# Swapping side chains on a minibinder for a Sphingobacterium lipocalin-like protein

A methionine carried on a loop was the most distinctive residue of this site, offering a flexible, greasy side chain alongside a set of β-strands. The target was a lipocalin-like domain-containing protein from Sphingobacterium, and the binder was a helical design of 81 residues.

Target sequence: MKRSVFFTVFSLSTVLLFSCNKEENVSVNELEGKWELSASIDGYTGQMEELDPGNGKIVEFGTKDYRFIEDNKIIKQGEYTIERKLSKLTNREESYIIYDGMKDGIPQTYTIQEDELTLSIHAMDGPASIYRKIK

Starting binder: SREAARTLAFIKKAARLLQEFKEESEGEEREEAEEVLEQLLAMSDEDKAELKKEYEEAVPPGEQDPEEMFRFAKEFIKRKQ

This is the structural model for those sequences.
Amino acid sequence: MKRSVFFTVFSLSTVLLFSCNKEENVSVNELEGKWELSASIDGYTGQMEELDPGNGKIVEFGTKDYRFIEDNKIIKQGEYTIERKLSKLTNREESYIIYDGMKDGIPQTYTIQEDELTLSIHAMDGPASIYRKIK
Amino acid sequence: SREAARTLAFIKKAARLLQEFKEESEGEEREEAEEVLEQLLAMSDEDKAELKKEYEEAVPPGEQDPEEMFRFAKEFIKRKQ
């Protein structure tokens, strides 16, 4: 009786541990999370415009999926991959985001530093968007 | 960082202006413009930020054109040898 009850409790804990381990083993992709737009940089002038918190312009990255959200509406979503390759624009390896398998699209790169995500159109006059992590 | 993003935006602008100058140039000057463009893109992040600072202090936004950028970048690179 006591051993059966203990085994049942231990089995339940084991199931929870497997669930927790699975959650703890979620890919450690630095993009993963919820990001709110905090600034944008004009591709032509280079001028930065800052936005207040709560502006509703959000990007979410999961393990393989993404969503762009404005005012609680999904305006674009799909799947993404990351490719590191040499950039002719910077002459160094950059992290490129490939949305929906579109390798022929306008190249976009990302960088992350101190909970700030910068998404850049990787071209001579490409704009950039700076996001702050909110979750 | 935001400053890194500003520096990259400046370098993109500088590269665009150098490309424009190169396309309008011929002979030795065109080859020199291509070399300056390549060296601009190969600079360290520190030198890129320094170039941005010096250029913006010296050249008002309304006077930023392809020939001005070429001369400025060439002199900066020469100083950094």
């Amino acid at each position: 009786m006591k051993r059966s009850v203990f085994f049942t409790v231990f089995s339940l804990s084991t199931v929870l541990l497997f669930s927790c381990n699975k959650e703890e083993n979620v890919s450690v992709n630095e993009l993963e999370g919820k990001w709110e737009l905090s600034a944008s940089i004009d591709g032509y002038t280079g001028q930065m415009e800052e936005l207040d918190p709560g502006n509703g312009k959000i990007v979410e990255f999961g393990t393989k999926d993404y969503r762009f959200i404005e005012d609680n509406k999904i305006i674009k979503q799909g799947e993404y991959t990351i490719e590191r390759k040499l950039s002719k624009l910077t002459n160094r390896e950059e992290s490129y985001i490939i949305y929906d398998g579109m390798k022929d699209g306008i190249p976009q790169t990302y960088t992350i530093q101190e909970d700030e995500l910068t998404l850049s159109i990787h071209a001579m006059d490409g704009p950039a968007s700076i996001y702050r992590k909110i979750k | 960082s935001r400053e890194a993003a500003r520096t990259l935006a400046f370098i993109k602008k500088a590269a665009r202006l150098l490309q424009e100058f190169k396309e309008e140039s011929e002979g030795e000057e065109r080859e020199e413009a291509e070399e300056v463009l390549e060296q601009l893109l190969a600079m360290s992040d520190e030198d890129k930020a320094e170039l941005k600072k010096e250029y913006e202090e010296a050249v008002p936004p309304g006077e930023q054109d392809p020939e001005e950028m070429f001369r400025f970048a060439k002199e900066f690179i020469k100083r950094k040898q």

The structures and binding effects here, however plausible, were predicted and not measured. Each variant was built on the working design, meaning the best one up to that point. Swaps always refer to binder residues.

## 1. R6Y+K12Q+K13R

On helix 1, R6 lay against target M48, and K13 grazed target Y44 and M124. Binder K12 touched target L89 and M124 and hydrogen-bonded to the backbone of I121 and G126.

Predicted binding was weaker, and the binder could not be placed reliably. Losing a lysine suited to backbone carbonyls may have mattered, but the three swaps could not be separated.

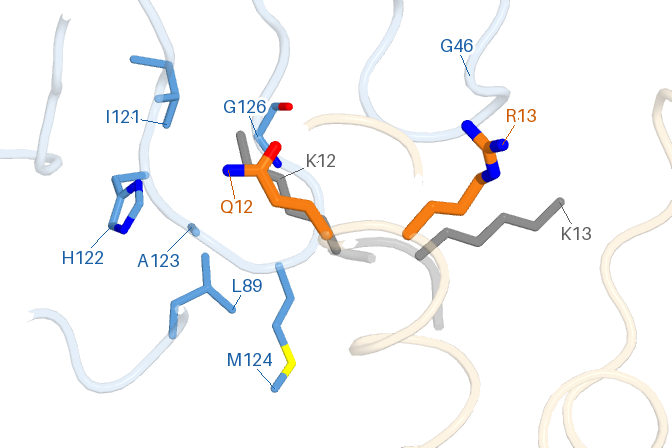
K12Q and K13R near target L89, I121, M124 and G126, with old side chains in gray, new ones in orange and target residues in blue. Only one of the repeated predictions is pictured each time, with dashes for its possible hydrogen bonds; a bond that most other predictions lack is treated as absent in the text.

## 2. R2I+K12Y+L41F

R2, in the N-terminal loop, hydrogen-bonded to target S38, touched M48 and I130, and formed salt bridges with E50 and E116. Binder K12 held the target's M124 loop, while L41 on helix 2 met target L89.

The combination weakened predicted binding and left no dependable pose. Removing two polar anchors while adding aromatic bulk was a plausible cause.

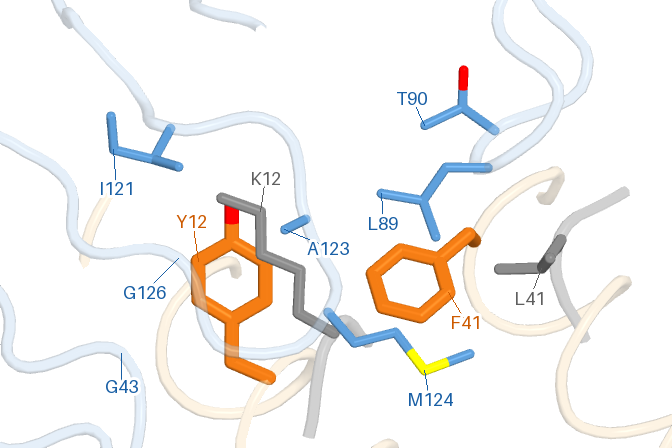
K12Y and L41F beside target L89, T90, M124 and G126.

## 3. A42H

A42 on helix 2 only brushed target N91. With histidine there, predicted binding was about the same. The ring rested against N91 and hydrogen-bonded to it, but these contacts brought no clear benefit, and the swap was not kept.

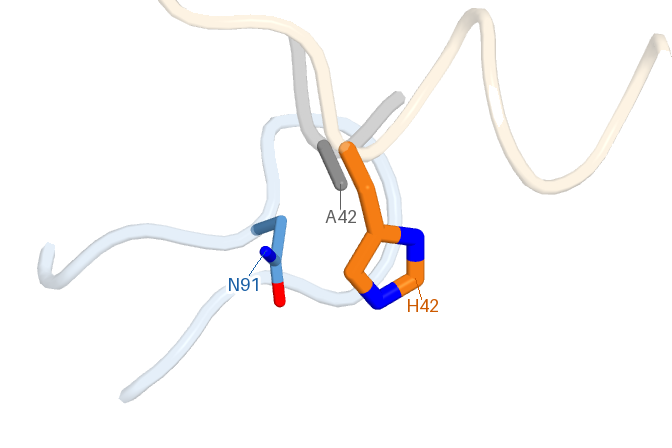
A42H next to target N91.

## 4. R2Y+K12Y+R16W

R2 paired with target E50 and E116, and K12 bonded to the target's loop backbone. R16 on helix 1 leaned on target Y44 and M124 and hydrogen-bonded to the Y44 backbone.

Predicted binding came out weaker, with the binder's position uncertain. Three large aromatics probably could not reproduce the reach and charge of the flexible side chains they replaced.

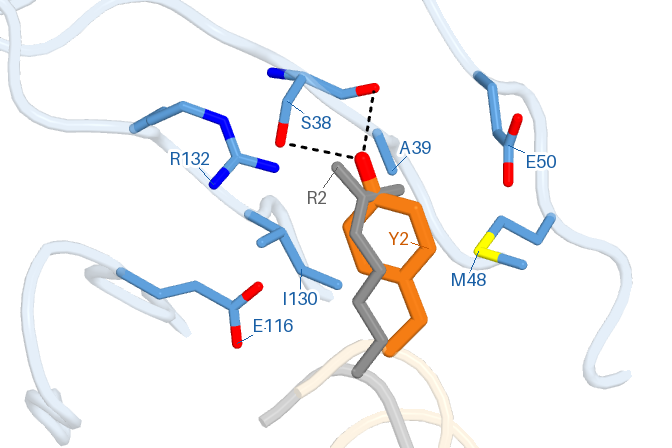
R2Y among target S38, M48, E50, E116 and I130.

## 5. A49E

A49 on helix 3 had no lasting contact with the target. Glutamate left predicted binding essentially unchanged. It found no partner either, which likely explained the indifference.

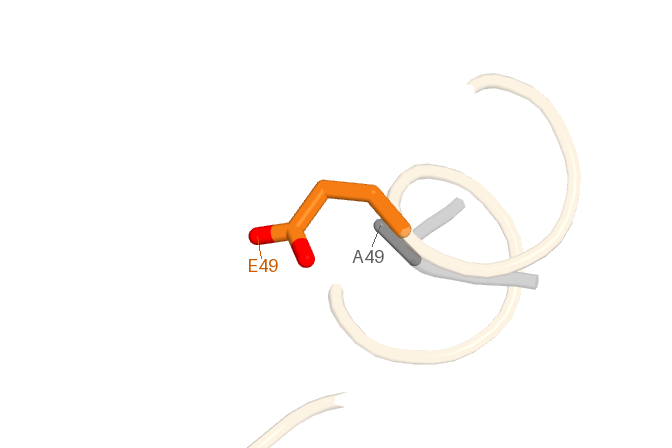
A49E, with no target residue near enough to be drawn.

## 6. S1D+A5L+A9L

The backbone of S1 hydrogen-bonded to target Q113. On helix 1, A5 sat against target I130, and A9 skimmed target I41 and G46.

This variant had weaker predicted binding and no trustworthy pose. Alanines let a helix lie close to a sheet, so the leucines may have propped it away, although the aspartate could also have contributed.

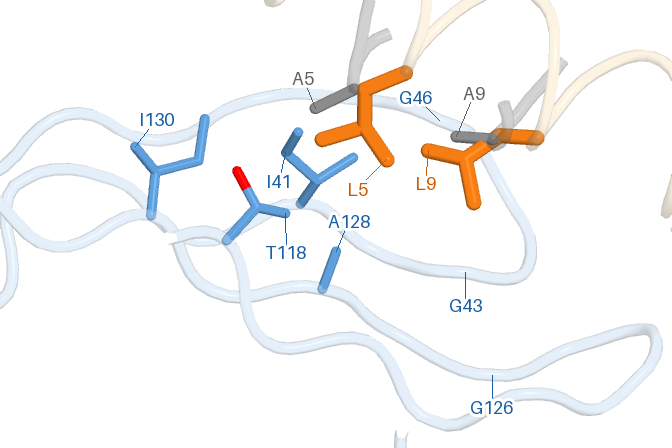
A5L and A9L facing target I41, G46, A128 and I130.

## 7. S1H

S1, with its backbone bond to target Q113, was swapped alone. Predicted binding stayed about level. H1 lay against Q113, binder R16 picked up target D125, and binder K12 lost touch with target M124. These changes may have balanced out, and the starting sequence remained the working design.

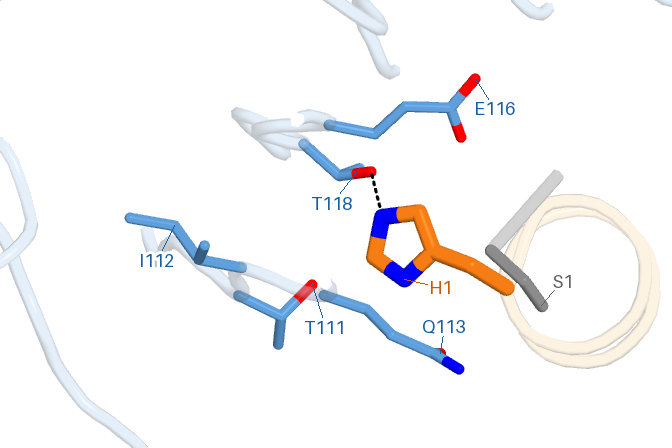
S1H near target Q113, E116 and T118.

## 8. R2H+R16H+Q19K

R2 bridged target E50 and E116 but also sat near the like charge of target R132. R16 contacted target Y44 and M124, while Q19, farther along helix 1, had no steady partner.

Predicted binding was much stronger, and this became the working design. In a shifted pose, H2 kept the hydrogen bond to target S38 and nestled against S38, M48 and E50. H16 rested on target Y44, and K19 reached target M124.

Elsewhere, binder R6 gained a salt bridge to target E50, A5 met target M48, and L8 met target I41. Binder S1 lost its bond to target Q113, and K12 lost both its bond to target I121 and its packing against M124. The shorter histidines may have let helix 1 settle more snugly, but this variant could not apportion the credit.

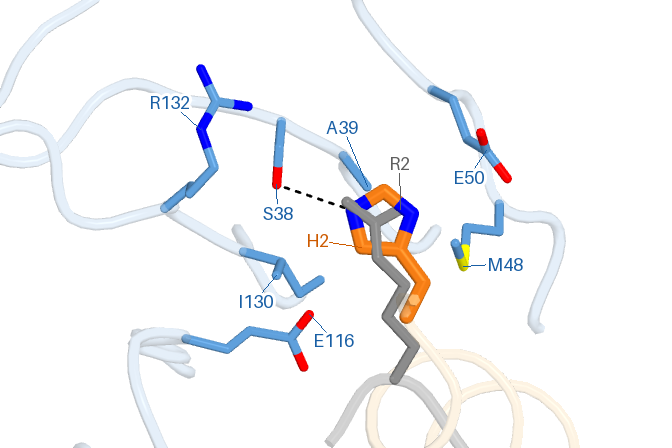
R2H surrounded by target S38, M48, E50, E116 and R132.

## 9. A15F

A15 on helix 1 touched target M124. Phenylalanine made predicted binding weaker. The ring still met M124, but binder L37 lost its contact with that methionine, and K12 lost a hydrogen bond to the target's A123 backbone. The extra bulk probably disturbed its neighbors' fit around the loop.

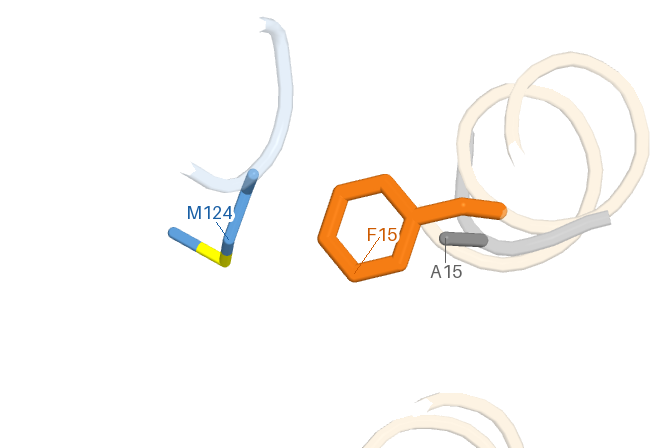
A15F against target M124.

## 10. A42H

In the working design, the backbone of A42 hydrogen-bonded to target R92. Histidine gave stronger predicted binding and was carried forward.

H42 bonded to the backbone of target L89 and lay along T90 and N91. Binder D45 gained a salt bridge to target R92, and the H2 backbone bonded to target E116. In exchange, binder L41 left target L89, and M43 lost its backbone bond to target R92. The same swap had been neutral in variant 3, so the shifted pose probably gave the ring a better seat.

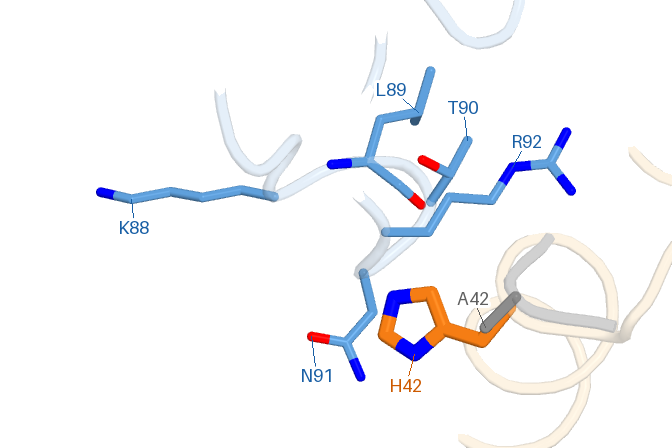
A42H alongside target L89, T90, N91 and R92.

## 11. S1R+R6K+H16M

S1 lightly touched target E116, R6 contacted target M48 and paired with E50, and H16 leaned on target Y44.

Predicted binding hardly moved. K6 retained target M48, R1 took over the salt bridge to target E50, and M16 covered target Y44. Although a few contacts with target M48 and M124 were lost elsewhere, the replacements apparently did much the same jobs. They were not kept.

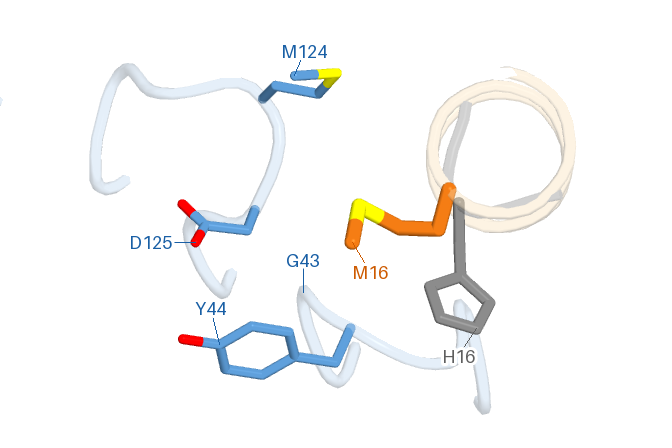
H16M near target Y44, M124 and D125.

## 12. R6Y+H16Q+D45A

R6 and helix 3's D45 formed salt bridges with target E50 and R92 respectively, and H16 touched target Y44.

Predicted binding became much weaker, and no reliable arrangement emerged. Removing two charge pairs at once was a likely cause, though neither loss was tested alone.

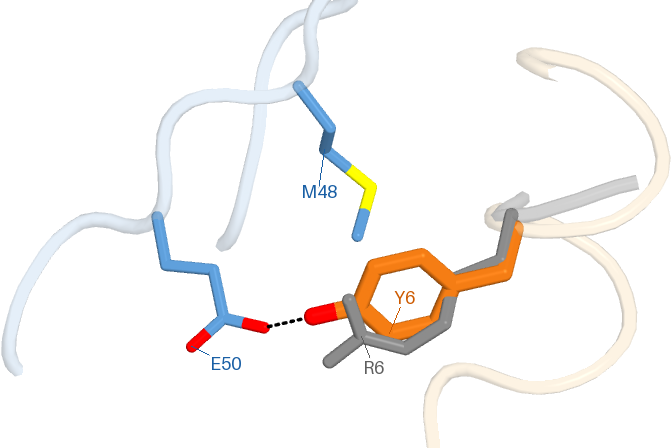
R6Y beside target M48 and E50.

## 13. H2R

H2 hydrogen-bonded to target S38 and fitted against S38, M48 and E50. Restoring the original arginine weakened predicted binding.

R2 kept the S38 bond and regained salt bridges to target E50 and E116. However, it lacked the ring's packing and approached target R132, while binder A5 lost target M48. This single swap showed that histidine was favored here, perhaps because a compact fit without charge repulsion outweighed the salt bridges.

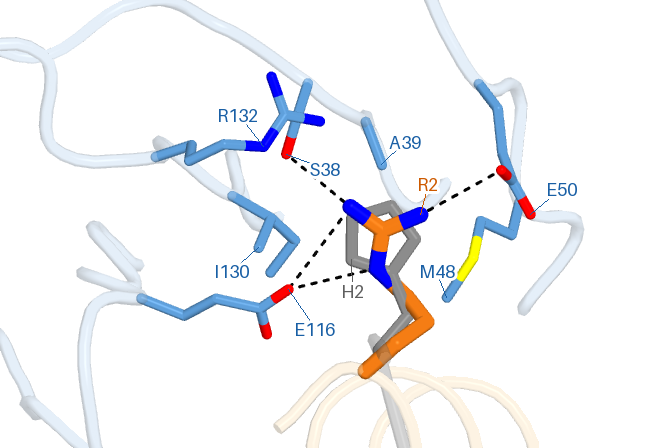
H2R among target S38, M48, E50, E116 and R132.

## 14. K13Q+A15I+H16L

K13 grazed target T45 and G46, A15 met target M124, and H16 lay on target Y44.

The result was much weaker predicted binding. Q13 bonded to the target's G46 backbone, I15 still touched target M124, and L16 traded target Y44 for T45 and D125. Binder K12 lost its bonds to the target's A123 and M124 backbone, and D45 lost its salt bridge. As with A15F, bulk at position 15 may have dislodged K12, though the other swaps could have shared the blame.

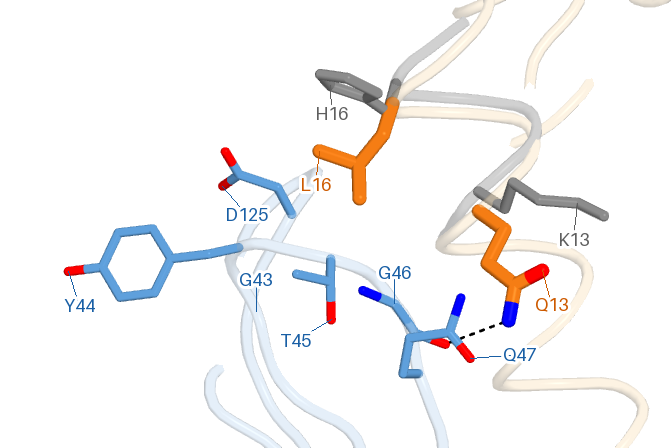
H16L and K13Q near target Y44, T45, G46 and D125.

## 15. H42R

H42 bonded to the backbone of target L89 and touched T90 and N91. Predicted binding was comparable with arginine, so histidine stayed. R42 kept the packing and bonded to the backbone of target K88 instead, suggesting that either hydrogen-bond donor could serve.

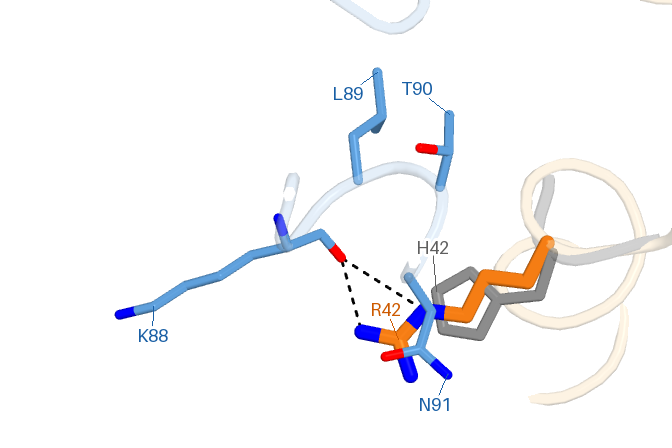
H42R alongside target K88, L89, T90 and N91.

## 16. K19R

K19 had only glancing contact with target M124 in the working design. The swap made no real difference to predicted binding and was not adopted. R19 lay more fully against M124, but that added contact seemed to count for little.

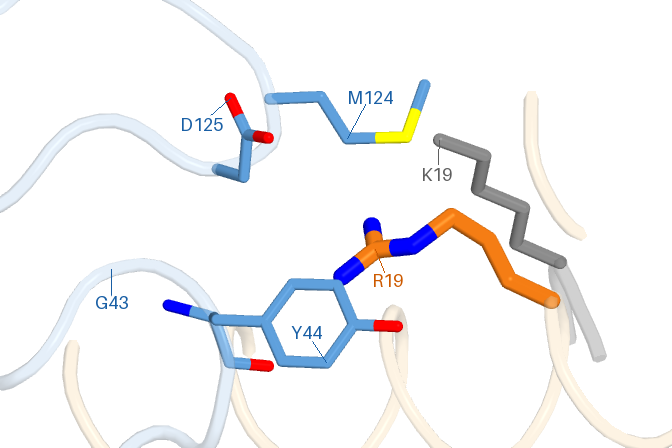
K19R near target Y44, M124 and D125.

## 17. K13G

K13 just reached target T45 and G46. Predicted binding held steady with glycine, which remained at the fringe of the same residues. The lysine apparently contributed little to the interface, though it stayed in the working design.

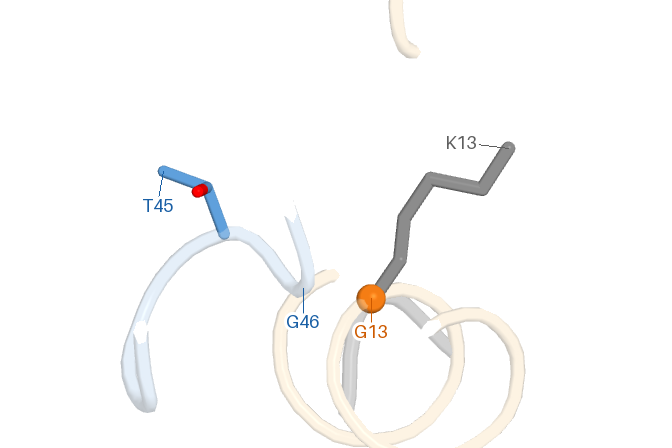
K13G beside target T45 and G46.

## 18. A9W

A9 sat against target I41. With tryptophan, predicted binding was much weaker. W9 lay over target T45 and G46 and bonded to the G43 backbone, but the pose shifted, and binder H2 lost its hold on target S38 and E116. The indole probably did not fit the alanine's space and pushed the helix out of register.

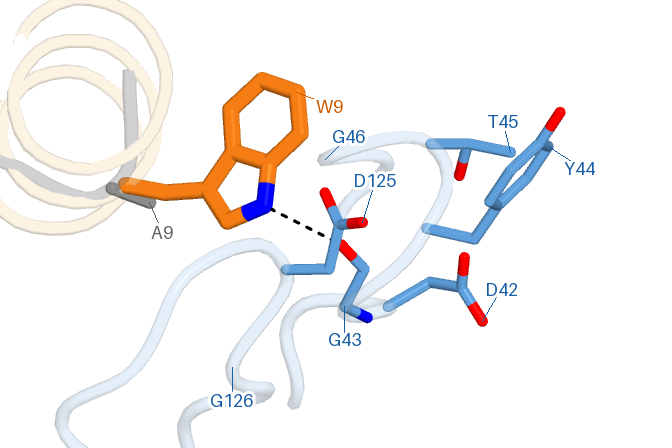
A9W near target G43, T45 and G46, with the old binder laid onto the new pose.

## What the predictions favored

The best design overall was variant 10, carrying R2H+R16H+Q19K+A42H. Its predicted binding was much stronger than the starting binder's, and its interface was modelled with confidence.

Final binder: SHEAARTLAFIKKAAHLLKEFKEESEGEEREEAEEVLEQLLHMSDEDKAELKKEYEEAVPPGEQDPEEMFRFAKEFIKRKQ

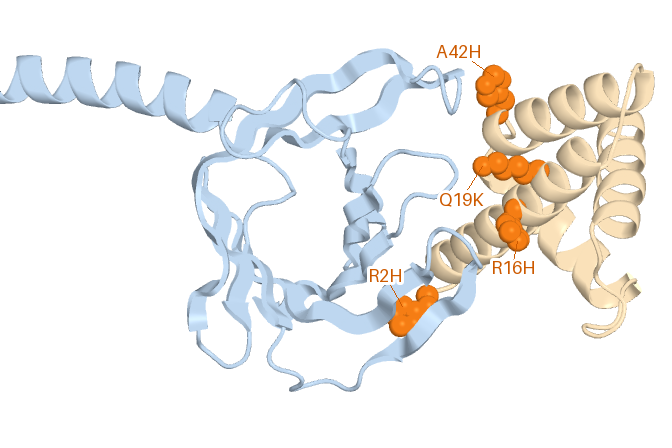
The whole final complex, with the target in pale blue, the binder in pale orange and side chains that differ from the start as orange spheres.

Against the target's strands, the predictions favored histidine at binder position 2, bonded to target S38, with a nearby positive charge such as R6 for target E50. Binder A5, L8 and A9 supplied a close, nonpolar face for target M48, I130 and I41.

At the target's loops, the favored design used K12 to bond to the backbone of target A123, M124 and G126, and gathered A15, L37 and L41 around target M124. Position 16 covered target Y44 with histidine, though methionine was tolerated in one combination. Position 42 suited a sizable hydrogen-bond donor, histidine or arginine, and D45 complemented target R92. Positions 1, 13, 19 and 49 tolerated the single swaps tried.

The clearest things to avoid were large side chains at positions 9 and 15 and arginine at position 2. Every combination that removed K12 or D45 also weakened predicted binding. On this target, the predictions favored preserving the fit of the whole helix over adding contacts at one position.